# Side-chain requirements of a minibinder against a bacterial PH domain-containing protein

The site on this bacterial PH domain-containing protein poses a mixed chemical problem. Exposed phenylalanine, methionine and isoleucine side chains lie among lysines, arginines and carboxylates, so a binder has to cover nonpolar surface without stripping water from charges it cannot compensate. The starting design is a helical minibinder of 64 residues.

Target sequence: MSNAVEISEPAALEIENWLRSLKNTVKVKNVERDPIFQKMDVDLIWTTKKDSYKIEIKADQWHKTGNFFFETLSNEEKKTPGCFMYTEADLLFYYFVEMKRLYILPMPQTRKWFLSKKAKFKERATTTPVNGGYYTTVGKLVPIDLVLREVRSVKQVQLQ

Starting binder sequence: NKEEKLEEIKEYVKESLKFLKKLINHLISKDKSIGDKKREEIKEFIKEQFTAMVKRVSRMLKKL

Predicted structure:
């Protein structure tokens, strides 16, 4: 049983530790629980010597599908935009937790690419139970290899 | 090419200003759950983000 909540906090910690290990890093601020940044779908602020990056983390345990799952609706009944569509982040850190493989996707360039394809990616709805209810998330299965070929400046990192 | 790079700069600035606008709106919202210390932290963060944006645009322009 996939449980996105159970894997997201360890994923954020692993990514924070990796970012703090980089020589160019000045600071990493975790804003996951800050309501202001939650409204903008930003999890981390990574400050380097030359730049500041807003980061959204997507943790995924299904590396063998060969796909990213880009969430287009976070609540199907209310038609709330999914994090991929709404995030104000500069970088989407798409982290496959079991492989410890991180894909760093530049935003909004990846979103613009996704919207411009007009190809019919497979759609998938996922219902997530949480205490006090649950919600239905809708997203597209987007082949990783296709993104790597067509979106410039995607980076891959193997964590320990 | 040059035109592709200029579009990149335009998009970066557009998205950066959209983000900063949302932060500024939180400052003026009069949401009483946001205390004075938090408001000062947001002001400082906005200043840092403007500075970072200007520096990055400058570097992007030099690559033209």
């Amino acid at each position: 049983m996939s449980n996105a909540v159970e894997i997201s906090e360890p994923a954020a910690l692993e990514i924070e530790n990796w970012l703090r290990s980089l020589k160019n890093t000045v600071k990493v601020k975790n804003v996951e629980r800050d309501p202001i940044f939650q409204k903008m779908d930003v999890d981390l602020i990574w400050t380097t010597k030359k730049d500041s990056y807003k980061i959204e983390i997507k943790a995924d345990q299904w590396h063998k599908t060969g796909n990213f799952f880009f969430e287009t609706l976070s609540n199907e009944e209310k038609k709330t935009p999914g994090c991929f569509m709404y995030t104000e982040a500069d970088l989407l850190f798409y982290y496959f937790v079991e492989m410890k493989r991180l894909y760093i996707l530049p935003m909004p360039q990846t979103r613009k690419w996704f919207l411009s394809k007009k190809a019919k990616f497979k759609e998938r709805a996922t219902t997530t139970p949480v205490n006090g209810g649950y919600y239905t998330t809708v997203g597209k299965l987007v082949p990783i290899d296709l993104v790597l070929r067509e979106v410039r400046s995607v980076k891959q990192v193997q964590l320990q | 090419n040059k035109e592709e790079k200029l579009e990149e700069i335009k998009e970066y600035v557009k998205e950066s200003l959209k983000f900063l606008k949302k932060l500024i709106n939180h400052l003026i919202s009069k949401d009483k759950s946001i205390g004075d210390k938090k408001r000062e932290e947001i002001k400082e963060f906005i200043k840092e983000q403007f500075t970072a944006m200007v520096k990055r645009v400058s570097r992007m322009l030099k690559k033209l």

All structures and binding effects described here are computed, and none is measured. Each mutant is built on the best design so far, called the incumbent, and compared with it.

## Phe19→Tyr

In summary, Phe19→Tyr is a predicted setback. Phe19, on binder helix 1, rests against target Phe37, Met40 and Lys54, whereas the tyrosine mutant cannot be placed on the target with confidence. The added hydroxyl may be costly to bury or may simply lack room. The starting design remains the incumbent.

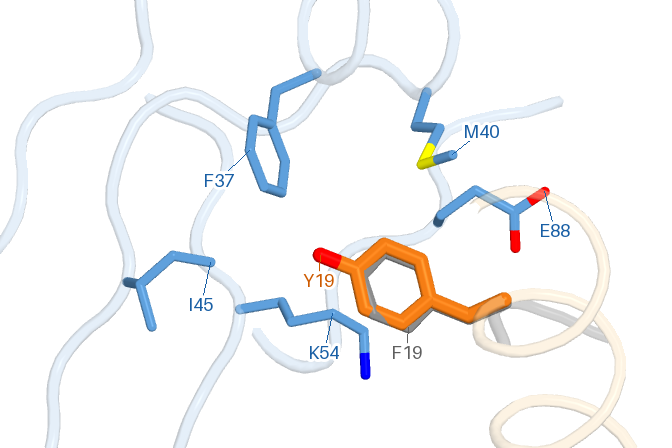
Phe19→Tyr, with the old side chain in gray, the new one in orange, and target Phe37, Met40, Ile45, Lys54 and Glu88 in blue. Each close-up shows one of several predicted models, with close polar atoms joined by dashes; the discussion ignores those that don't recur across predictions.

## Phe45→Ile

With Phe45→Ile in place, the binder is predicted to outperform the incumbent. This helix 2 position keeps its contacts with target Phe37 and Ile45 and now also meets target Lys29. Elsewhere, binder Leu23 reaches target Phe37, and binder Gln49 lies against target Lys54 and hydrogen-bonds to it. The smaller, β-branched side chain plausibly lets both helices settle more closely. The mutation is carried forward.

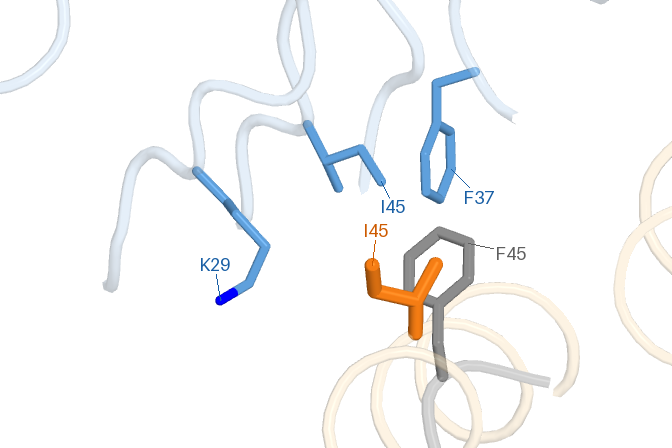
Binder Phe45→Ile beside target Lys29, Phe37 and Ile45.

## Lys55→Ile

If Lys55→Ile is introduced, binding is expected to stay about the same. On binder helix 2, Lys55 only grazes target Lys49 and Lys50, and isoleucine merely brushes the latter. Binder Glu48 gains a hydrogen bond to target Thr47, but binder Arg56 approaches the like charge of target Lys54, and binder Lys18 loses its packing against target Glu88. These shifts may cancel, and the mutation is not kept.

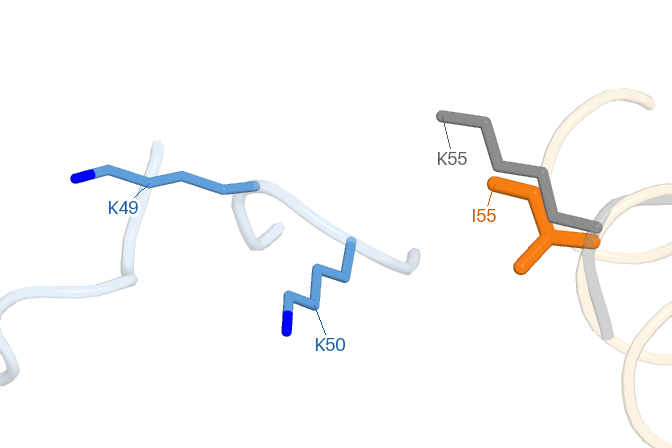
Lys55→Ile with target Lys49 and Lys50.

## Leu23→Tyr

Computed against the incumbent, Leu23→Tyr is strongly negative for binding. Leu23 on binder helix 1 nestles against target Phe37 and Met40, and the mutant yields no reliable bound arrangement. A rigid phenol ring is probably too bulky for this space. Leucine stays.

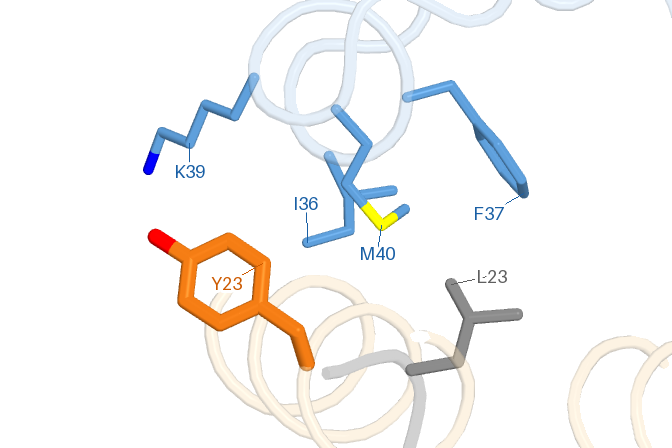
Leu23→Tyr laid onto the earlier design's pose, with target Ile36, Phe37, Lys39 and Met40.

## Glu48→Leu

For Glu48→Leu, the call is worse predicted binding. Glu48 on binder helix 2 forms a salt bridge with target Lys27, whereas leucine makes only glancing contact with target Thr47 and Ser52. Binder Arg56 gains contact with target Tyr53, but this apparently does not repay the lost ion pair. The incumbent stands.

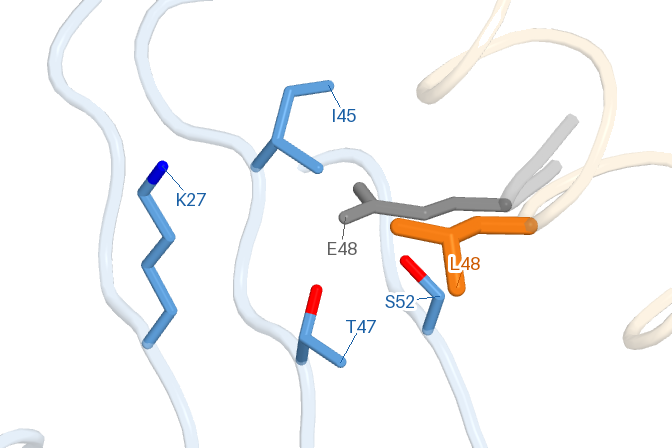
Glu48→Leu near target Lys27, Ile45, Thr47 and Ser52.

## Ile45→Trp + Gln49→Trp + Arg59→Tyr

Taken together, Ile45→Trp + Gln49→Trp + Arg59→Tyr amounts to a large predicted setback. Along binder helix 2, Ile45 contacts target Lys29, Phe37 and Ile45, Gln49 hydrogen-bonds to target Ser52 and Lys54, and Arg59 pairs with target Asp51. With aromatic residues at all three positions, the model of the complex becomes uncertain. Crowding and lost polar pairing are both plausible, but no single mutation can be blamed. None is retained.

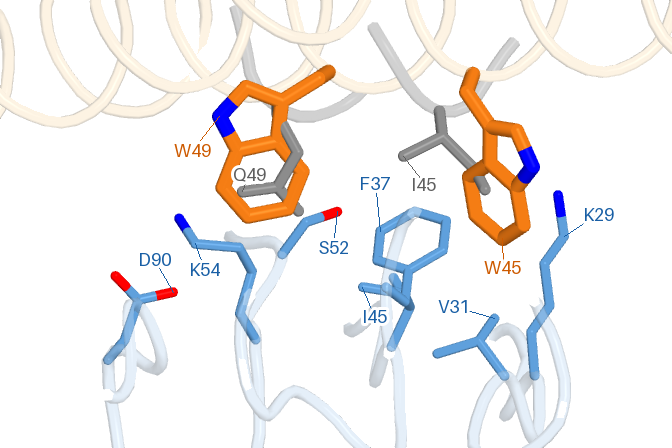
Gln49→Trp + Ile45→Trp amid target Lys29, Val31, Phe37, Ile45, Ser52, Lys54 and Asp90.

## Ile45→Leu

With Ile45→Leu in place, the binder is predicted to underperform the incumbent by a wide margin. Leucine still touches target Phe37 and Ile45 but no longer Lys29. Packing also disappears between binder Lys18, Leu23 and Gln49 and target Glu88, Met40 and Lys54, respectively. Because the two side chains are isomers, the result suggests that the branch point at this helix 2 position affects how both helices sit. Isoleucine is retained.

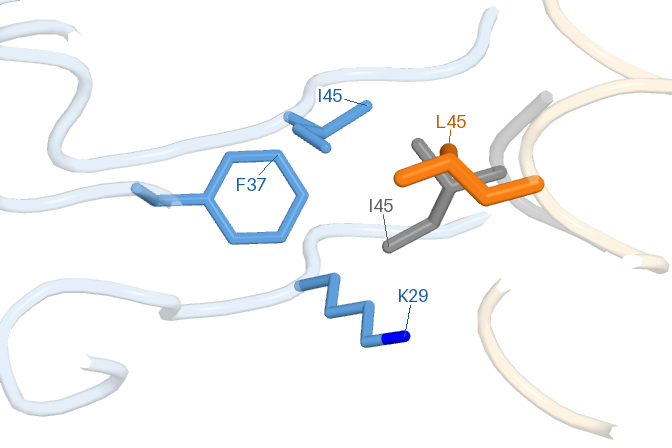
Binder Ile45→Leu with target Lys29, Phe37 and Ile45.

## Gln49→Glu

If Gln49→Glu is introduced, binding is expected to weaken sharply. The helix 2 glutamine hydrogen-bonds to target Ser52 and Lys54, while the mutant has no well-defined placement. Glutamate might seem suited to a neighbouring lysine, but its side chain cannot donate a hydrogen bond, is harder to desolvate and could be repelled by target Asp90. The mutation is discarded.

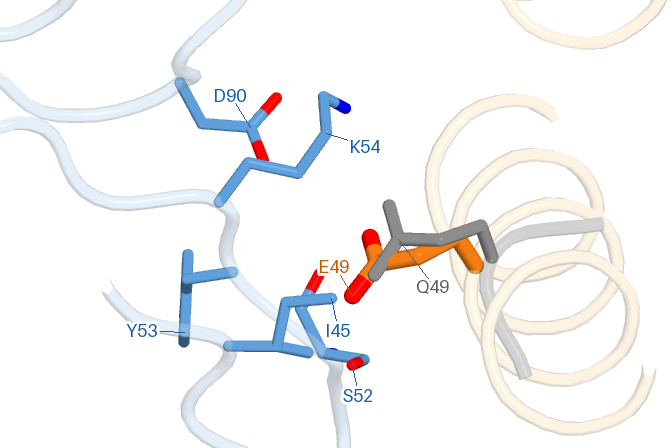
Gln49→Glu superimposed on the earlier design's pose, with target Ile45, Ser52, Tyr53, Lys54 and Asp90.

## Phe19→Gln

The computed outcome of Phe19→Gln is strongly negative for binding. In the incumbent, this helix 1 ring spans target Phe37, Met40, Lys54 and Glu88, and without it no trustworthy complex emerges. Together with the tyrosine result, this suggests that the position needs a large side chain with no polar tip. Phenylalanine stays.

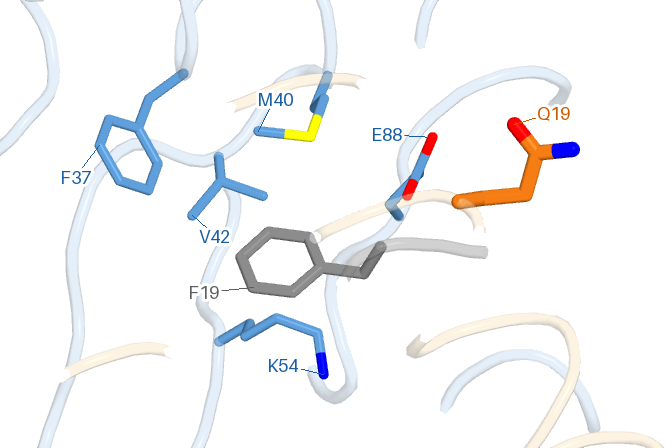
Phe19→Gln laid onto the earlier design's pose, with target Phe37, Met40, Val42, Lys54 and Glu88.

## Leu23→Phe

The prediction for Leu23→Phe is much worse binding. Leucine's fit against target Phe37 and Met40 gives way to an uncertain binding mode. Since phenylalanine and tyrosine both fare badly at this helix 1 position, the ring's size and shape are a likelier cause than the hydroxyl. The incumbent is unchanged.

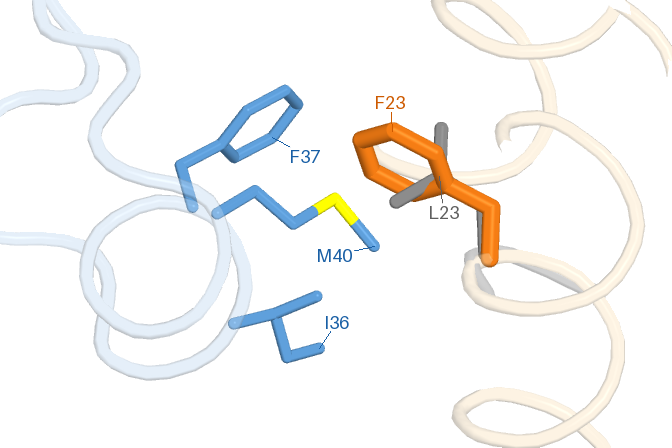
Leu23→Phe beside target Ile36, Phe37 and Met40.

## His26→Lys + Ile45→Gln + Gln49→Val

Overall, His26→Lys + Ile45→Gln + Gln49→Val is a major predicted setback. Binder His26, on helix 1, leans on target Ile36. On helix 2, the mutations put an amide where isoleucine met target Phe37 and Ile45, and remove the amide that bonded to target Ser52 and Lys54. The mutant cannot be positioned reliably, perhaps because polar and nonpolar groups have traded places, though the individual effects are unresolved. The set is dropped.

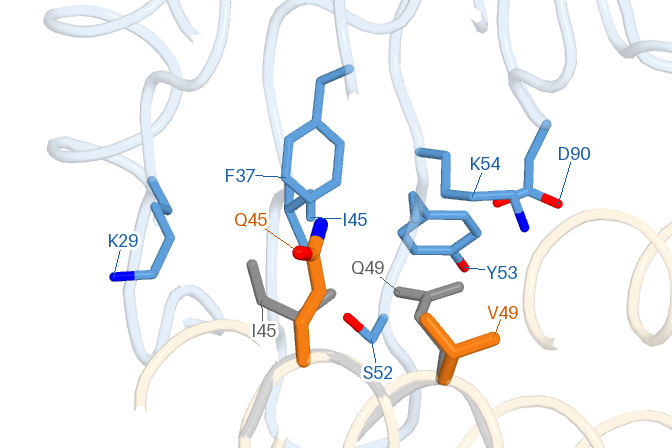
Gln49→Val + Ile45→Gln overlaid on the earlier design's pose, with target Lys29, Phe37, Ile45, Ser52, Tyr53, Lys54 and Asp90.

## Ala52→Phe

Carrying Ala52→Phe, the binder outperforms the incumbent in the predictions. On binder helix 2, alanine reaches only target Ser52, whereas phenylalanine extends across target Thr47, Lys50, Asp51 and Ser52. Covering this turn between strands probably supplies the gain, since even polar residues offer carbon atoms for a ring to rest on. Binder Glu15 also regains contact with target Pro108. Against this, binder Gln49 loses its hold on target Lys54, and binder Glu41 nears the like charge of target Asp34. The mutant becomes the incumbent.

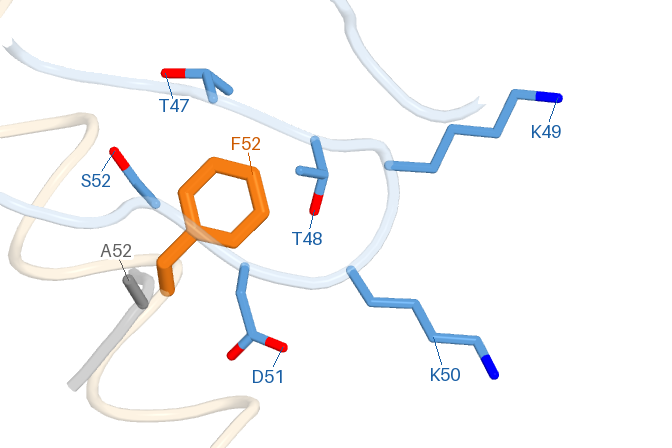
Ala52→Phe with target residues Thr47 through Ser52.

## Phe52→Ile

If Phe52→Ile is introduced, modelled binding weakens greatly. Isoleucine keeps contact with target Asp51 and Ser52 but not Thr47 or Lys50. Binder Glu15 leaves target Pro108, and binder Glu41 parts from target Lys29 as well as the like-charged Asp34. This helix 2 position appears to need the ring's reach and flat face, beyond mere hydrophobicity. Phenylalanine is kept.

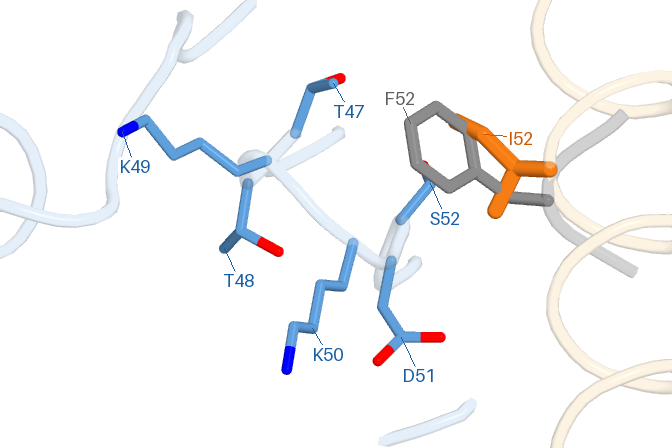
Phe52→Ile with target residues Thr47 through Ser52.

## Glu8→Asp

Computed against the incumbent, Glu8→Asp is flat for binding. Neither side chain, early in binder helix 1, makes a persistent target contact, so shortening it while preserving the charge presumably changes little. Glutamate remains.

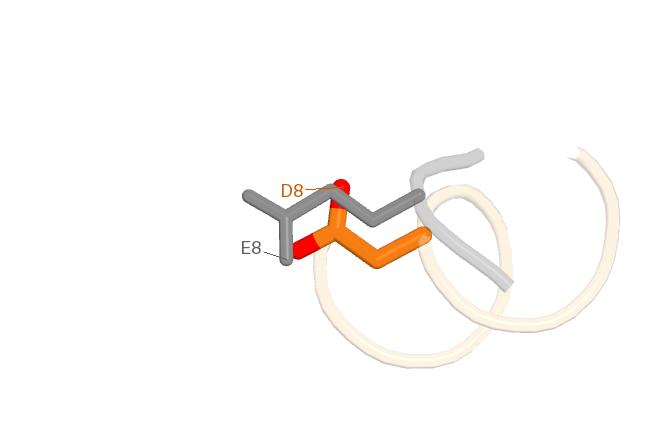
Glu8→Asp, with no target residue near enough to be drawn.

## Ile45→Gln

For Ile45→Gln, the call is weaker predicted binding. On helix 2, glutamine maintains contact with target Phe37 and Ile45 but loses Lys29, while binder Lys38 gains contact with target Ile36. Burying an amide may carry a cost, yet polarity cannot explain leucine's large loss. Phenylalanine, leucine and glutamine all lack both the β-branch and the contact with target Lys29, which points to shape. Isoleucine stays.

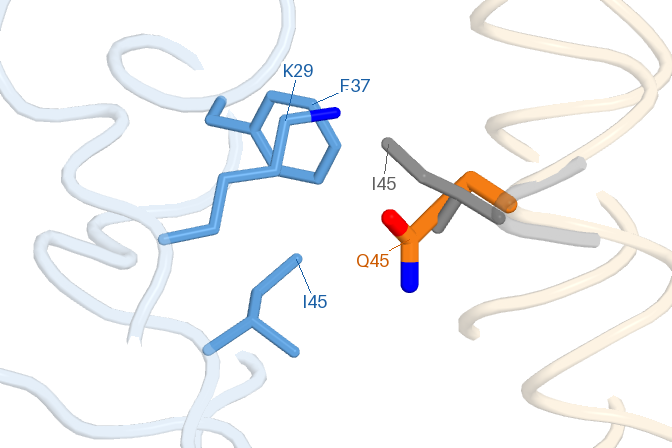
Binder Ile45→Gln beside target Lys29, Phe37 and Ile45.

## His26→Pro

In summary, His26→Pro is predicted to be a neutral change. Both side chains lie against target Ile36. Proline usually disrupts helices, but its location toward the end of binder helix 1 may limit the damage. The mutation is not adopted.

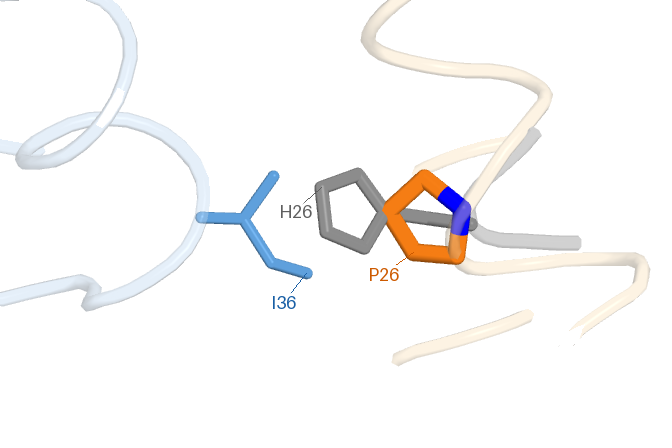
His26→Pro next to target Ile36.

## Glu15→Phe + Lys22→Arg + His26→Val

With Glu15→Phe + Lys22→Arg + His26→Val in place, the binder is predicted to outperform the incumbent. All three lie on binder helix 1. Glu15 touches target Pro108 but sits near the like charge of target Glu88, whereas Phe15 lies against target Glu88 and Arg111. Arg22 preserves lysine's contact with target Met40 and its salt bridge to target Glu88, though not its packing against the latter. Val26, like histidine, meets target Ile36.

Farther along the interface, binder Glu7 now contacts target Lys112, and binder Glu8 touches target Gln109 and pairs with target Arg152. Binder Glu41 is also no longer close to target Asp34. Replacing charge repulsion with packing may draw the start of helix 1 onto the target, but no mutant isolates any one of these mutations. All three are carried forward.

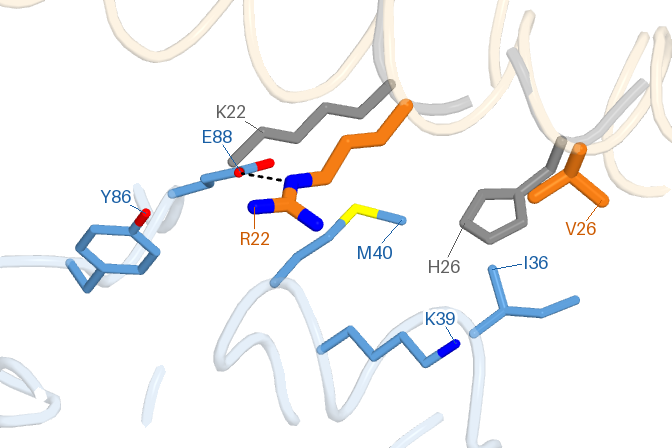
Lys22→Arg + His26→Val with target Ile36, Lys39, Met40, Tyr86 and Glu88.

## Glu15→Phe + Lys22→Arg + His26→Val + Phe45→Ile + Ala52→Phe

The best design overall combines these five mutations. It is predicted to bind far better than the starting design, and its interface is modelled with confidence.

Final binder sequence: NKEEKLEEIKEYVKFSLKFLKRLINVLISKDKSIGDKKREEIKEIIKEQFTFMVKRVSRMLKKL

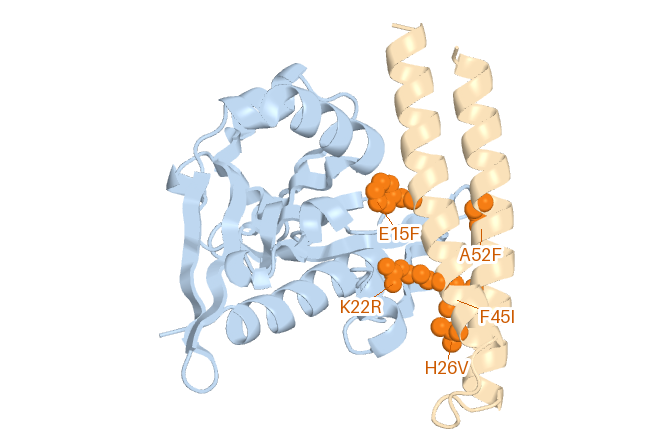
The whole final complex, with the target in pale blue, the binder in pale orange and the side chains that differ from the start as orange spheres.

## What the predictions favor

The predictions favor a closely fitted nonpolar core, with binder Phe19, Leu23 and Ile45 covering the patch formed by target Phe37, Met40 and Ile45. The preferred side chains are an unsubstituted ring at binder position 19, an aliphatic chain at 23 and β-branched isoleucine at 45. An aromatic face at binder position 52 extends the interface over the target turn from Thr47 to Ser52. Binder Phe15, Arg22 and Val26 are favored as a set.

Around this core, the predictions favor matched polar groups, particularly a neutral amide at binder position 49 for target Ser52 and Lys54, and a carboxylate at 48 for target Lys27. In the final model, binder Glu7, Glu8, Glu11 and Glu41 also pair with target Lys112, Arg152, Arg111 and Lys29, respectively. Binder Arg22, Lys38, Arg56 and Arg59 engage the target carboxylates Glu88, Asp34, Asp90 and Asp51, although the individual worth of these salt bridges is not established.

The single mutations tried at binder positions 8, 26 and 55 make little predicted difference. The changes to avoid are polar groups at 19, rings at 23, departures from isoleucine at 45, loss of the acid at 48, a negative charge at 49 and shorter side chains at 52. At the centre of this interface, even exchanges that look conservative, such as isoleucine to leucine or glutamine to glutamate, carry a large predicted cost.